# Fitting a minibinder to NIF3

The starting design is a 65-residue, three-helix minibinder that rests its first two helices against NGG1p interacting factor 3 protein (NIF3) from Actinomycetes. All structures and binding effects here are computed, not measured.

Target sequence: MTSARPDAPGSEGSRPLAPDASPPGRPTRSSGPLDVLVFYSPVEATETVLAAVFAAGAGAIGDYTECAWLVEGSGRFRPGSGARPAIGQVGELEELPEHRVEVVLPRHRRREVVAALRAAHPYEEPAFHVLETADIDPA

Starting binder: DKVELFLKTLKQDPDFDFEKDADIAVRILEFLEERGWLEDIEFENEEAREGYEELKKVAEELRQQ

Here is the predicted structure of the unmutated complex.
Amino acid sequence: MTSARPDAPGSEGSRPLAPDASPPGRPTRSSGPLDVLVFYSPVEATETVLAAVFAAGAGAIGDYTECAWLVEGSGRFRPGSGARPAIGQVGELEELPEHRVEVVLPRHRRREVVAALRAAHPYEEPAFHVLETADIDPA
Amino acid sequence: DKVELFLKTLKQDPDFDFEKDADIAVRILEFLEERGWLEDIEFENEEAREGYEELKKVAEELRQQ
Repeated sequence: MTSARPDAPGSEGSRPLAPDASPPGRPTRSSGPLDVLVFYSPVEATETVLAAVFAAGAGAIGDYTECAWLVEGSGRFRPGSGARPAIGQVGELEELPEHRVEVVLPRHRRREVVAALRAAHPYEEPAFHVLETADIDPA
Repeated sequence: DKVELFLKTLKQDPDFDFEKDADIAVRILEFLEERGWLEDIEFENEEAREGYEELKKVAEELRQQ
């Protein structure tokens, strides 16, 4: 379980929005649709991977930063003959504690965030997905 | 090599503007420096090197405001 301090400054005021009634003016570069990054990391690597994706702009919900949700579980894989495994050996089934982590990110930042994830993750082929969210609150 | 790819991605990304996204650019540079991942880096890719130089330029400009 990840907890964060809720000491952020106040949020922006809300406006009623319909799909076709966008407010005038340009939104800030930190606004716009959010996506969700889901990634899996060995538990000892999670802090480093989170720090990287946060640096690249993930994890902000209003004035709260470094937001993430995570759960510990068991990861498993068997490296194939073409793999260069960071953990384990080719042909051997590996099982280890891993976190499944969810972090929001601005949609327009998905390239930077995924690149940061790859740079920080100990595996050459990290397991991850980026999920798009429905446009319910577009401002 | 993964850091080089990251820097190349920043330089190539049409949605990333080093000056308009200066706050994020500085955070990325600080993260990379704090982790020591830029020590002894030798760039093989010109765009990655340009991305690194852009990060440094933005950080220097913000310090001089």

On the binder's first helix, Phe6 lies against target Ala115, Ala116 and Ala119, while Lys2 hydrogen-bonds to the target backbone. On the second, Ile24, Ile28 and Phe31 cover target Ala51, Ala52, Ala55 and Ala56. Aspartates in the connecting loop form salt bridges with target arginines.

Each variant is made from and compared with the baseline, the best design so far. Its mutations carry forward only if it improves on that baseline.

## Aspartate 23 to glutamate, glutamate 60 to alanine

Problem: Can I order this variant without worrying about losing binding?

Solution: Yes, binding is predicted to improve. Neither position makes lasting contact with the target before or after, so contacts do not explain the gain. Both new residues generally suit helices, which may steady the fold. This variant becomes the baseline.

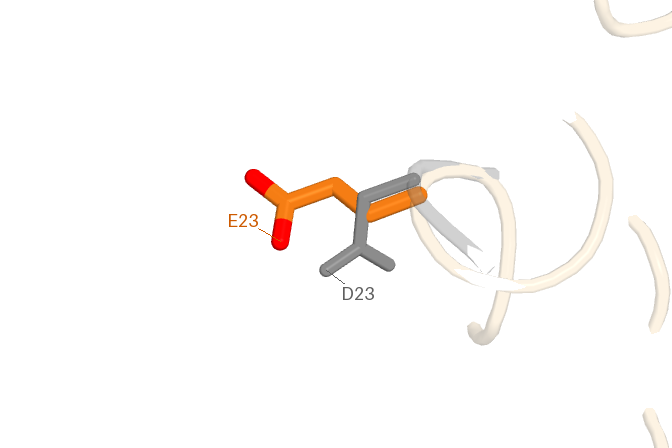
Aspartate 23 to glutamate, with the old side chain gray and the new orange; target residues, blue in close-ups, are too distant to appear. In every panel, a dashed line is a polar contact in that particular model; the discussion ignores those that don't recur across predictions.

## Threonine 9 to alanine, phenylalanine 16 to tyrosine, isoleucine 28 to lysine

Problem: Determine whether binding rises after these mutations.

Solution: No, predicted binding falls sharply. In the baseline, Thr9 touches target Ala115, Phe16 meets target Glu112, and Ile28 covers target Ala55 and Ala56. The variant cannot be placed reliably. A charged lysine against alanine methyl groups is a plausible cause, though the other mutations may contribute.

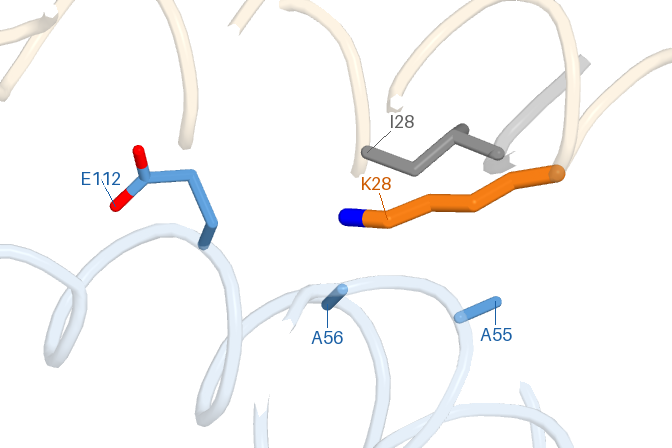
Isoleucine 28 to lysine, overlaid on the baseline pose near target Ala55, Ala56 and Glu112.

## Aspartate 13 to glutamate, aspartate 21 to glutamate, arginine 35 to leucine

Problem: True or false: these mutations would cost some binding.

Solution: True, a large loss is predicted, with no dependable pose. Baseline Asp13 and Asp21 pair with target Arg111 and Arg109, and binder Arg35 hydrogen-bonds to target Thr48. Glutamate keeps the charge but may overreach, while leucine's side chain cannot hydrogen-bond.

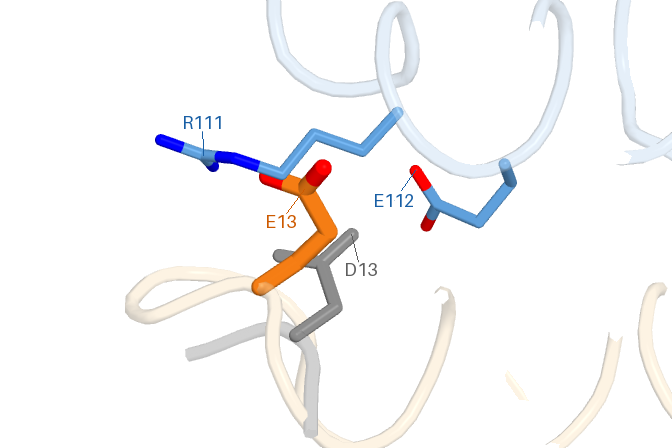
Aspartate 13 to glutamate, overlaid on the baseline pose beside target Arg111 and Glu112.

## Lysine 2 to arginine, phenylalanine 6 to leucine, isoleucine 28 to lysine

Problem: How do these mutations alter recognition of the target?

Solution: Predicted recognition worsens greatly, leaving the binder's position uncertain. Baseline Lys2 hydrogen-bonds to the backbone of target His121, while binder Phe6 and Ile28 cover alanines. Lysine again faces a nonpolar patch at position 28, making it a suspect.

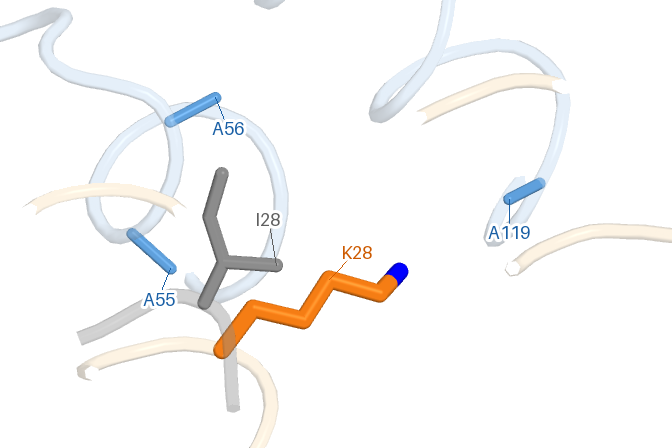
Isoleucine 28 to lysine, superimposed on the baseline pose with target Ala55, Ala56 and Ala119.

## Aspartate 13 to glutamate, phenylalanine 16 to glutamate, phenylalanine 31 to tryptophan

Problem: How would this combination change engagement with the target?

Solution: It greatly weakens modelled engagement, and no clear pose emerges. Baseline Asp13 and Phe16 sit by target Glu112, so another acid there could add repulsion. Tryptophan may also be too bulky where binder Phe31 meets target Ala51, Ala52 and Ala55.

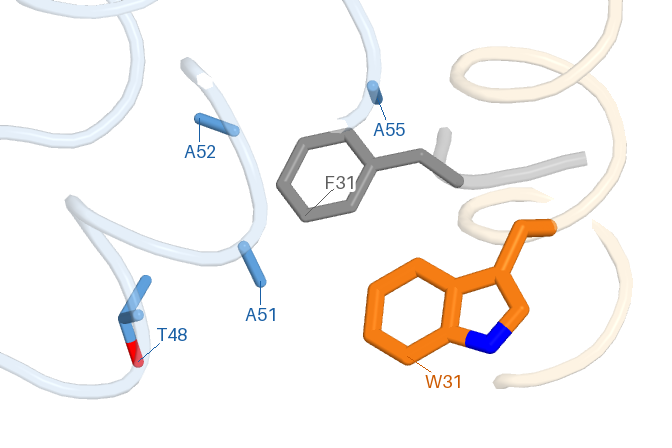
Phenylalanine 31 to tryptophan, overlaid on the baseline pose near target Thr48, Ala51, Ala52 and Ala55.

## Lysine 2 to methionine, aspartate 13 to asparagine

Problem: Quick question: does this pair improve binding?

Solution: No, the variant is predicted to bind far worse, and its placement is unresolved. Methionine lacks the amino group that binder Lys2 offers the target backbone, and asparagine cannot keep the salt bridge to target Arg111. Either loss could matter.

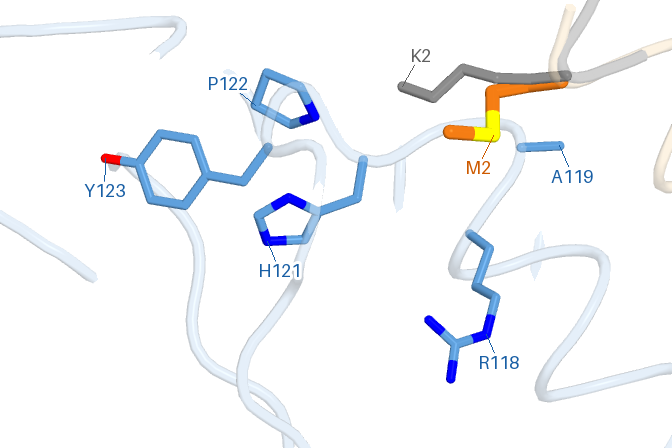
Lysine 2 to methionine, overlaid on the baseline pose near target Arg118, Ala119, His121 and Tyr123.

## Phenylalanine 6 to methionine, arginine 35 to asparagine, aspartate 40 to glycine

Problem: Can I make these mutations without risking binding?

Solution: No, binding is expected to drop steeply. Binder Met6 still covers the same alanines, and Arg27 gains a hydrogen bond to the backbone of target Phe54, but position 35 lets go of target Thr48. These shifts hardly explain so large a drop. Flexibility from methionine, or from glycine outside the interface, may contribute.

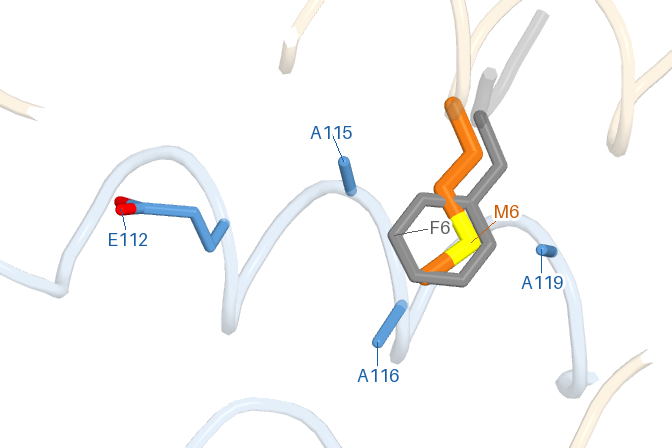
Phenylalanine 6 to methionine beside target Glu112, Ala115, Ala116 and Ala119.

## Phenylalanine 6 to tyrosine, aspartate 15 to arginine

Problem: Determine whether this pair raises binding.

Solution: No, computed binding falls a long way, without a trustworthy pose. Tyrosine brings a hydroxyl to the nonpolar patch under binder Phe6. Arginine reverses the charge that pairs with target Arg111, possibly turning attraction into repulsion.

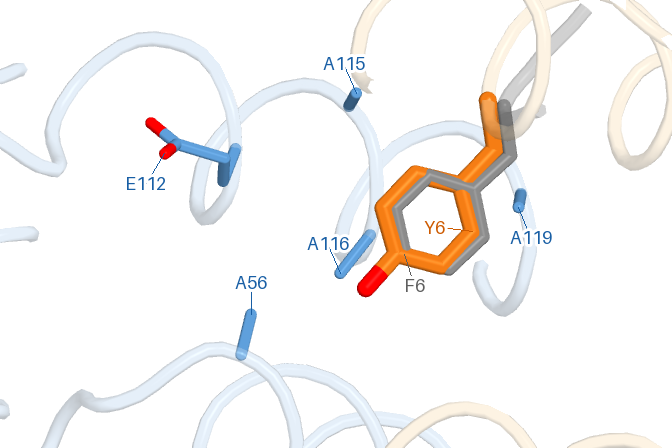
Phenylalanine 6 to tyrosine near target Ala56, Ala115, Ala116 and Ala119.

## Lysine 2 to asparagine, phenylalanine 16 to tyrosine, phenylalanine 31 to glutamine

Problem: True or false: this variant would give up some binding.

Solution: True, the predicted loss is large, and the new contacts are uncertain. Asparagine may be too short to reach the backbone of target His121, and polar glutamine probably covers target alanines less well than binder Phe31. Tyrosine's effect beside target Glu112 cannot be separated out.

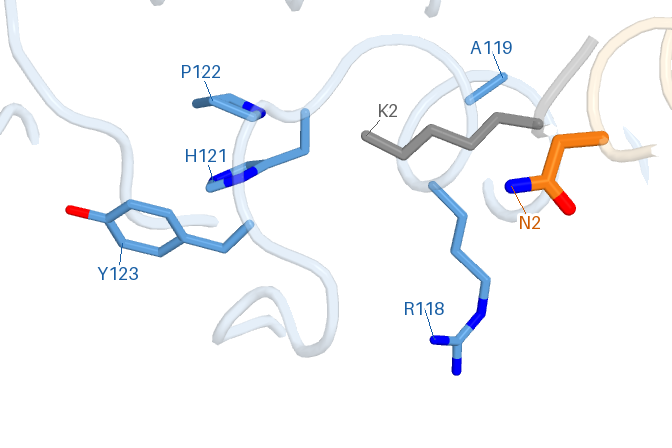
Lysine 2 to asparagine near target Arg118, Ala119, His121 and Tyr123.

## Isoleucine 28 to tryptophan, arginine 35 to tyrosine

Problem: How do these aromatic residues alter recognition?

Solution: Modelled recognition becomes much worse, with no convincing placement. Tryptophan may crowd target Ala55 and Ala56, where isoleucine fits. Tyrosine may also fail to reproduce arginine's hydrogen bond to target Thr48.

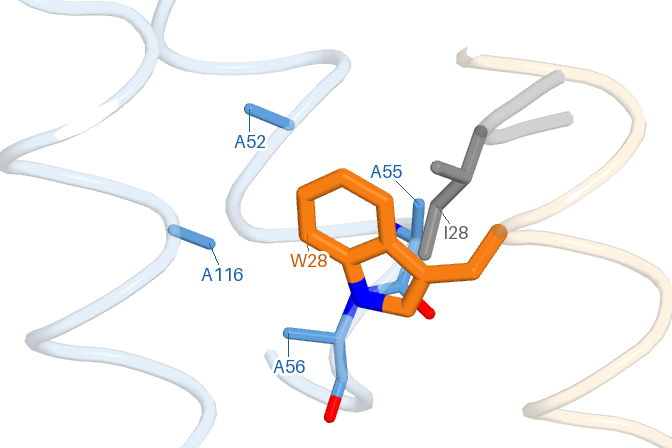
Isoleucine 28 to tryptophan among target Ala52, Ala55, Ala56 and Ala116.

## Phenylalanine 6 to leucine, tryptophan 37 to methionine, tyrosine 52 to leucine

Problem: How would replacing these rings change engagement?

Solution: It strengthens predicted engagement. Binder Leu6 keeps target Ala115, Ala116 and Ala119 covered. Met37 retains target Ala119 but gives up Thr48 and Ala120, and binder position 52 stays off the interface. Elsewhere, binder Lys2 gains a hydrogen bond to the backbone of target Tyr123, while Phe31 leaves target Ala55.

Smaller nonpolar side chains may let the binder settle better, though no single mutation can be credited. All three enter the baseline.

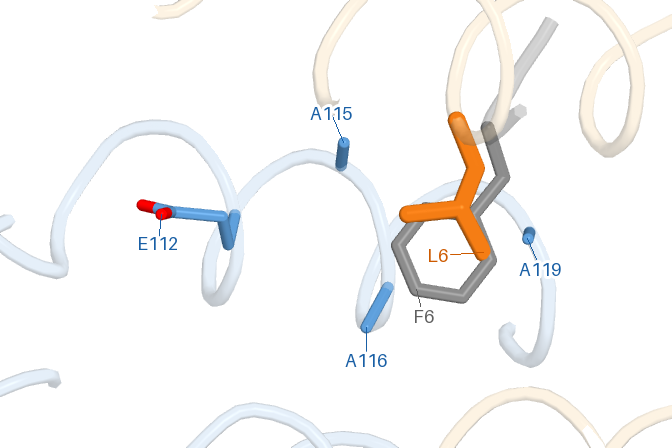
Phenylalanine 6 to leucine beside target Glu112, Ala115, Ala116 and Ala119.

## Lysine 2 to alanine, leucine 10 to valine, proline 14 to leucine

Problem: Quick question: does this variant bind better?

Solution: No, predicted binding is far worse and the pose unreliable. Alanine cannot supply lysine's hydrogen bonds to the backbone of target Arg118, His121 and Tyr123. Valine may fall short of target Glu112, and replacing binder Pro14, which has no lasting target contact, could loosen the loop.

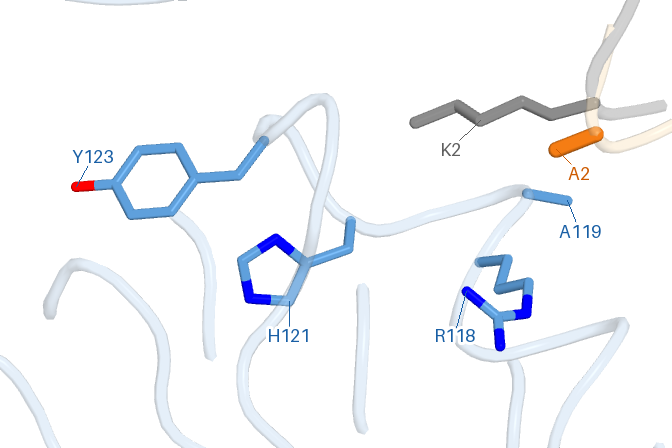
Lysine 2 to alanine, overlaid on the baseline pose near target Arg118, Ala119, His121 and Tyr123.

## Arginine 35 to asparagine, glutamine 64 to alanine

Problem: Can I order this pair without fear of losing binding?

Solution: Yes, binding is expected to hold steady. Binder Asn35 only grazes target Thr48, giving up arginine's hydrogen bond there and its salt bridge to target Glu47. Position 64 stays clear of the target. Those polar contacts seem dispensable, perhaps because water competes for them. The baseline is unchanged.

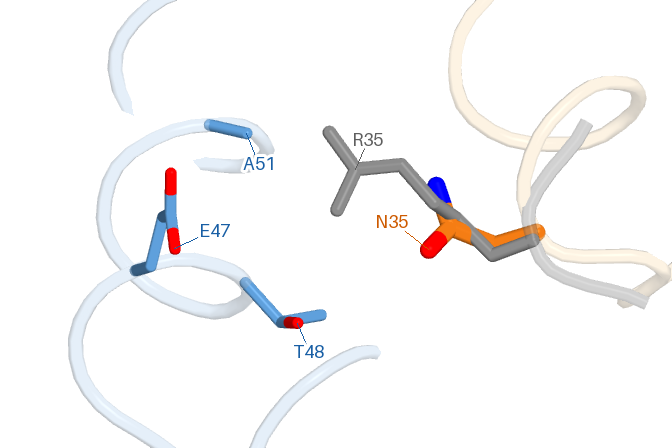
Arginine 35 to asparagine near target Glu47, Thr48 and Ala51.

## Leucine 6 to phenylalanine, arginine 27 to phenylalanine, phenylalanine 31 to methionine

Problem: Determine whether binding rises with this combination.

Solution: No, predicted binding falls heavily, and no pose is well supported. Earlier baselines accommodate Phe6, so suspicion falls on replacing Arg27, which rests on target Ala55, or Phe31, whose flat ring covers target Ala51 and Ala52.

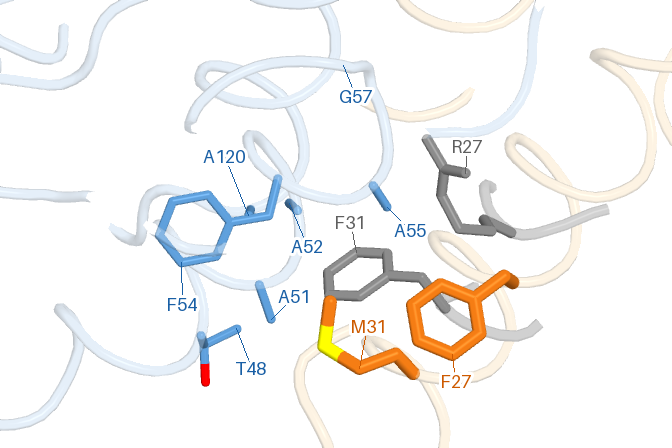
Phenylalanine 31 to methionine and arginine 27 to phenylalanine near target Ala51, Ala52, Phe54 and Ala55.

## Leucine 6 to phenylalanine, arginine 35 to asparagine, alanine 60 to glutamate

Problem: True or false: these mutations would sacrifice some binding.

Solution: False; predicted binding is retained. Binder Phe6 covers the same alanines as leucine, Asn35 merely brushes target Thr48, and position 60 remains outside the interface. Position 6 apparently accepts either nonpolar shape. The baseline stands.

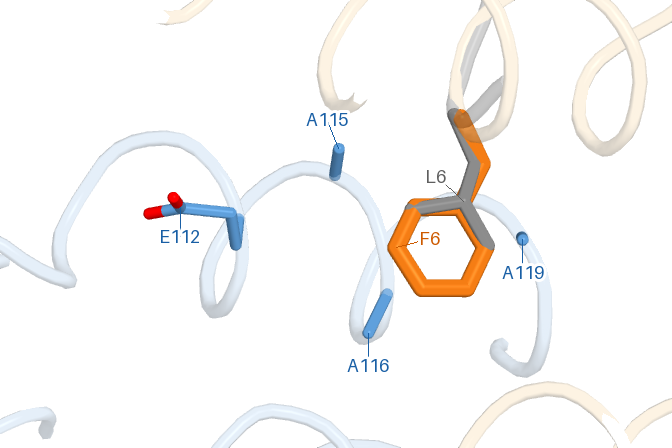
Leucine 6 to phenylalanine beside target Glu112, Ala115, Ala116 and Ala119.

## Isoleucine 28 to leucine, phenylalanine 31 to isoleucine

Problem: How does this pair alter recognition of the target?

Solution: Computed recognition worsens severely, and the binder's placement is doubtful. The baseline residues cover target Ala51, Ala52, Ala55 and Ala56. Both replacements are also nonpolar, suggesting that this patch demands a particular shape as well.

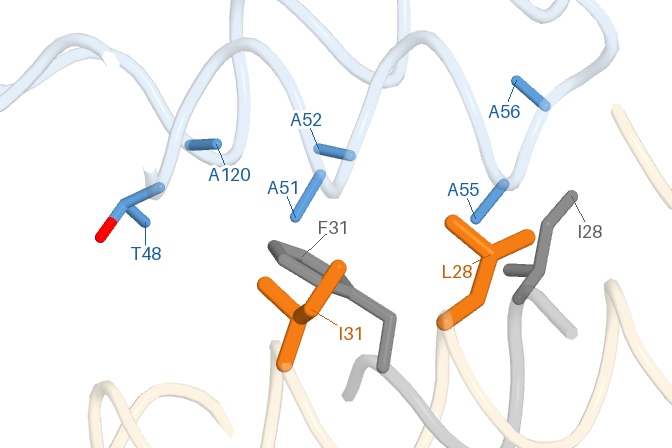
Isoleucine 28 to leucine and phenylalanine 31 to isoleucine near target Ala51, Ala52, Ala55 and Ala56.

## Aspartate 13 to asparagine, arginine 35 to asparagine, glutamate 54 to methionine

Problem: How would these mutations change engagement?

Solution: They leave predicted engagement about the same. Binder Asn13 trades the salt bridge with target Arg111 for a hydrogen bond to target Glu112, where relief of charge repulsion may compensate. Asn35 scarcely reaches target Thr48, and binder position 54 stays off the interface. Packing also lapses between binder Leu10 and Phe16 and target Glu112, and between binder Asp21 and target Arg109. The baseline is kept.

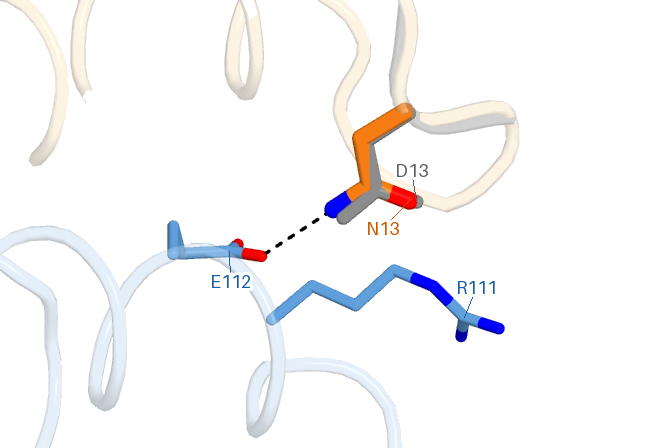
Aspartate 13 to asparagine near target Arg111 and Glu112, with the baseline overlaid on the new pose.

## Leucine 6 to phenylalanine, glutamate 34 to lysine, arginine 35 to asparagine

Problem: Quick question: does this combination improve binding?

Solution: No, predicted binding stays about level. Binder Phe6 keeps the alanine contacts, Asn35 skims target Thr48, and position 34 has no lasting target partner. Binder Asp21 gains a salt bridge to target Arg29, while Lys2 loses its bond to target Tyr123, changes that may offset each other. Nothing carries forward.

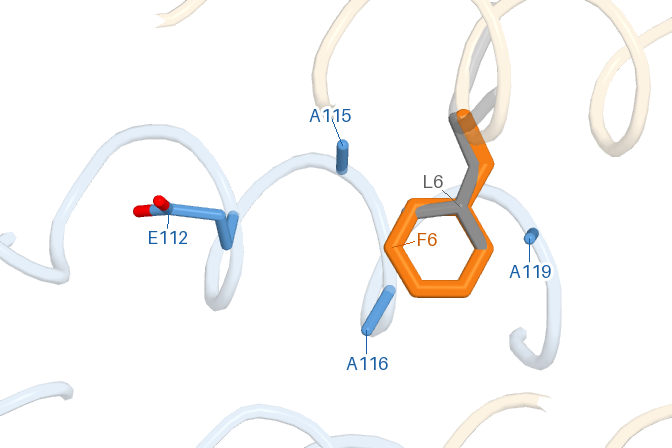
Leucine 6 to phenylalanine with target Glu112, Ala115, Ala116 and Ala119.

## Aspartate 13 to asparagine, isoleucine 28 to valine

Problem: Can I order this variant and expect to keep binding?

Solution: No, binding is predicted to drop sharply, with no reliable pose. Because Asn13 is tolerated in another combination, valine is the likelier cause. One carbon smaller than isoleucine, it may leave a gap over target Ala55 and Ala56.

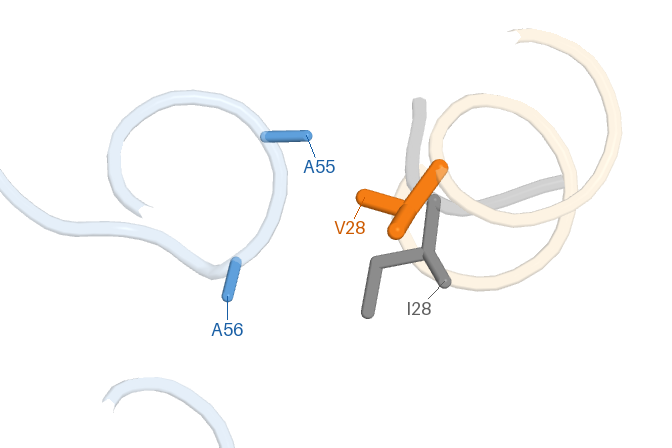
Isoleucine 28 to valine, overlaid on the baseline pose beside target Ala55 and Ala56.

## What this target wants from a binder

The best design combines aspartate 23 to glutamate and glutamate 60 to alanine with phenylalanine 6 to leucine, tryptophan 37 to methionine and tyrosine 52 to leucine. It is predicted to bind better than the start, through a confidently modelled interface.

Final binder: DKVELLLKTLKQDPDFDFEKDAEIAVRILEFLEERGMLEDIEFENEEAREGLEELKKVAAELRQQ

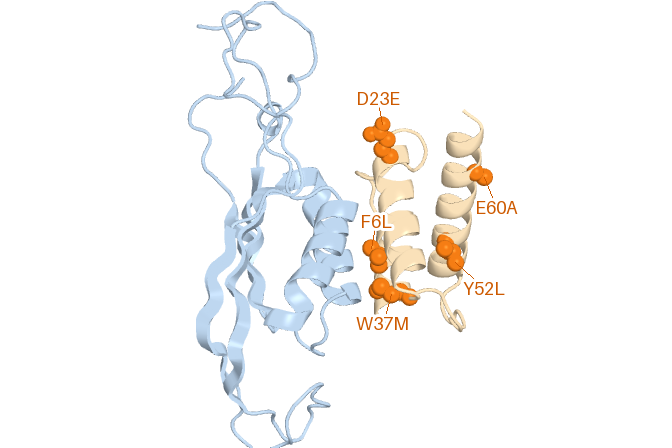
The final complex, with the target pale blue, the binder pale orange and the mutated side chains as orange spheres.

The predictions favor closely fitted nonpolar side chains over the target's alanine-rich helices: leucine or phenylalanine at binder position 6, isoleucine at 28 and phenylalanine at 31. Around that core, they favor Lys2 reaching the target backbone and loop aspartates at 15 and 21 facing target Arg111 and Arg109. Binder positions 13 and 35 can accept asparagine, and methionine serves at 37.

They argue against adding charge or polarity to the core, reshaping positions 28 and 31, replacing Lys2, or putting positive charge opposite the target's arginines. Every variant combines mutations, so each of these preferences remains an inference.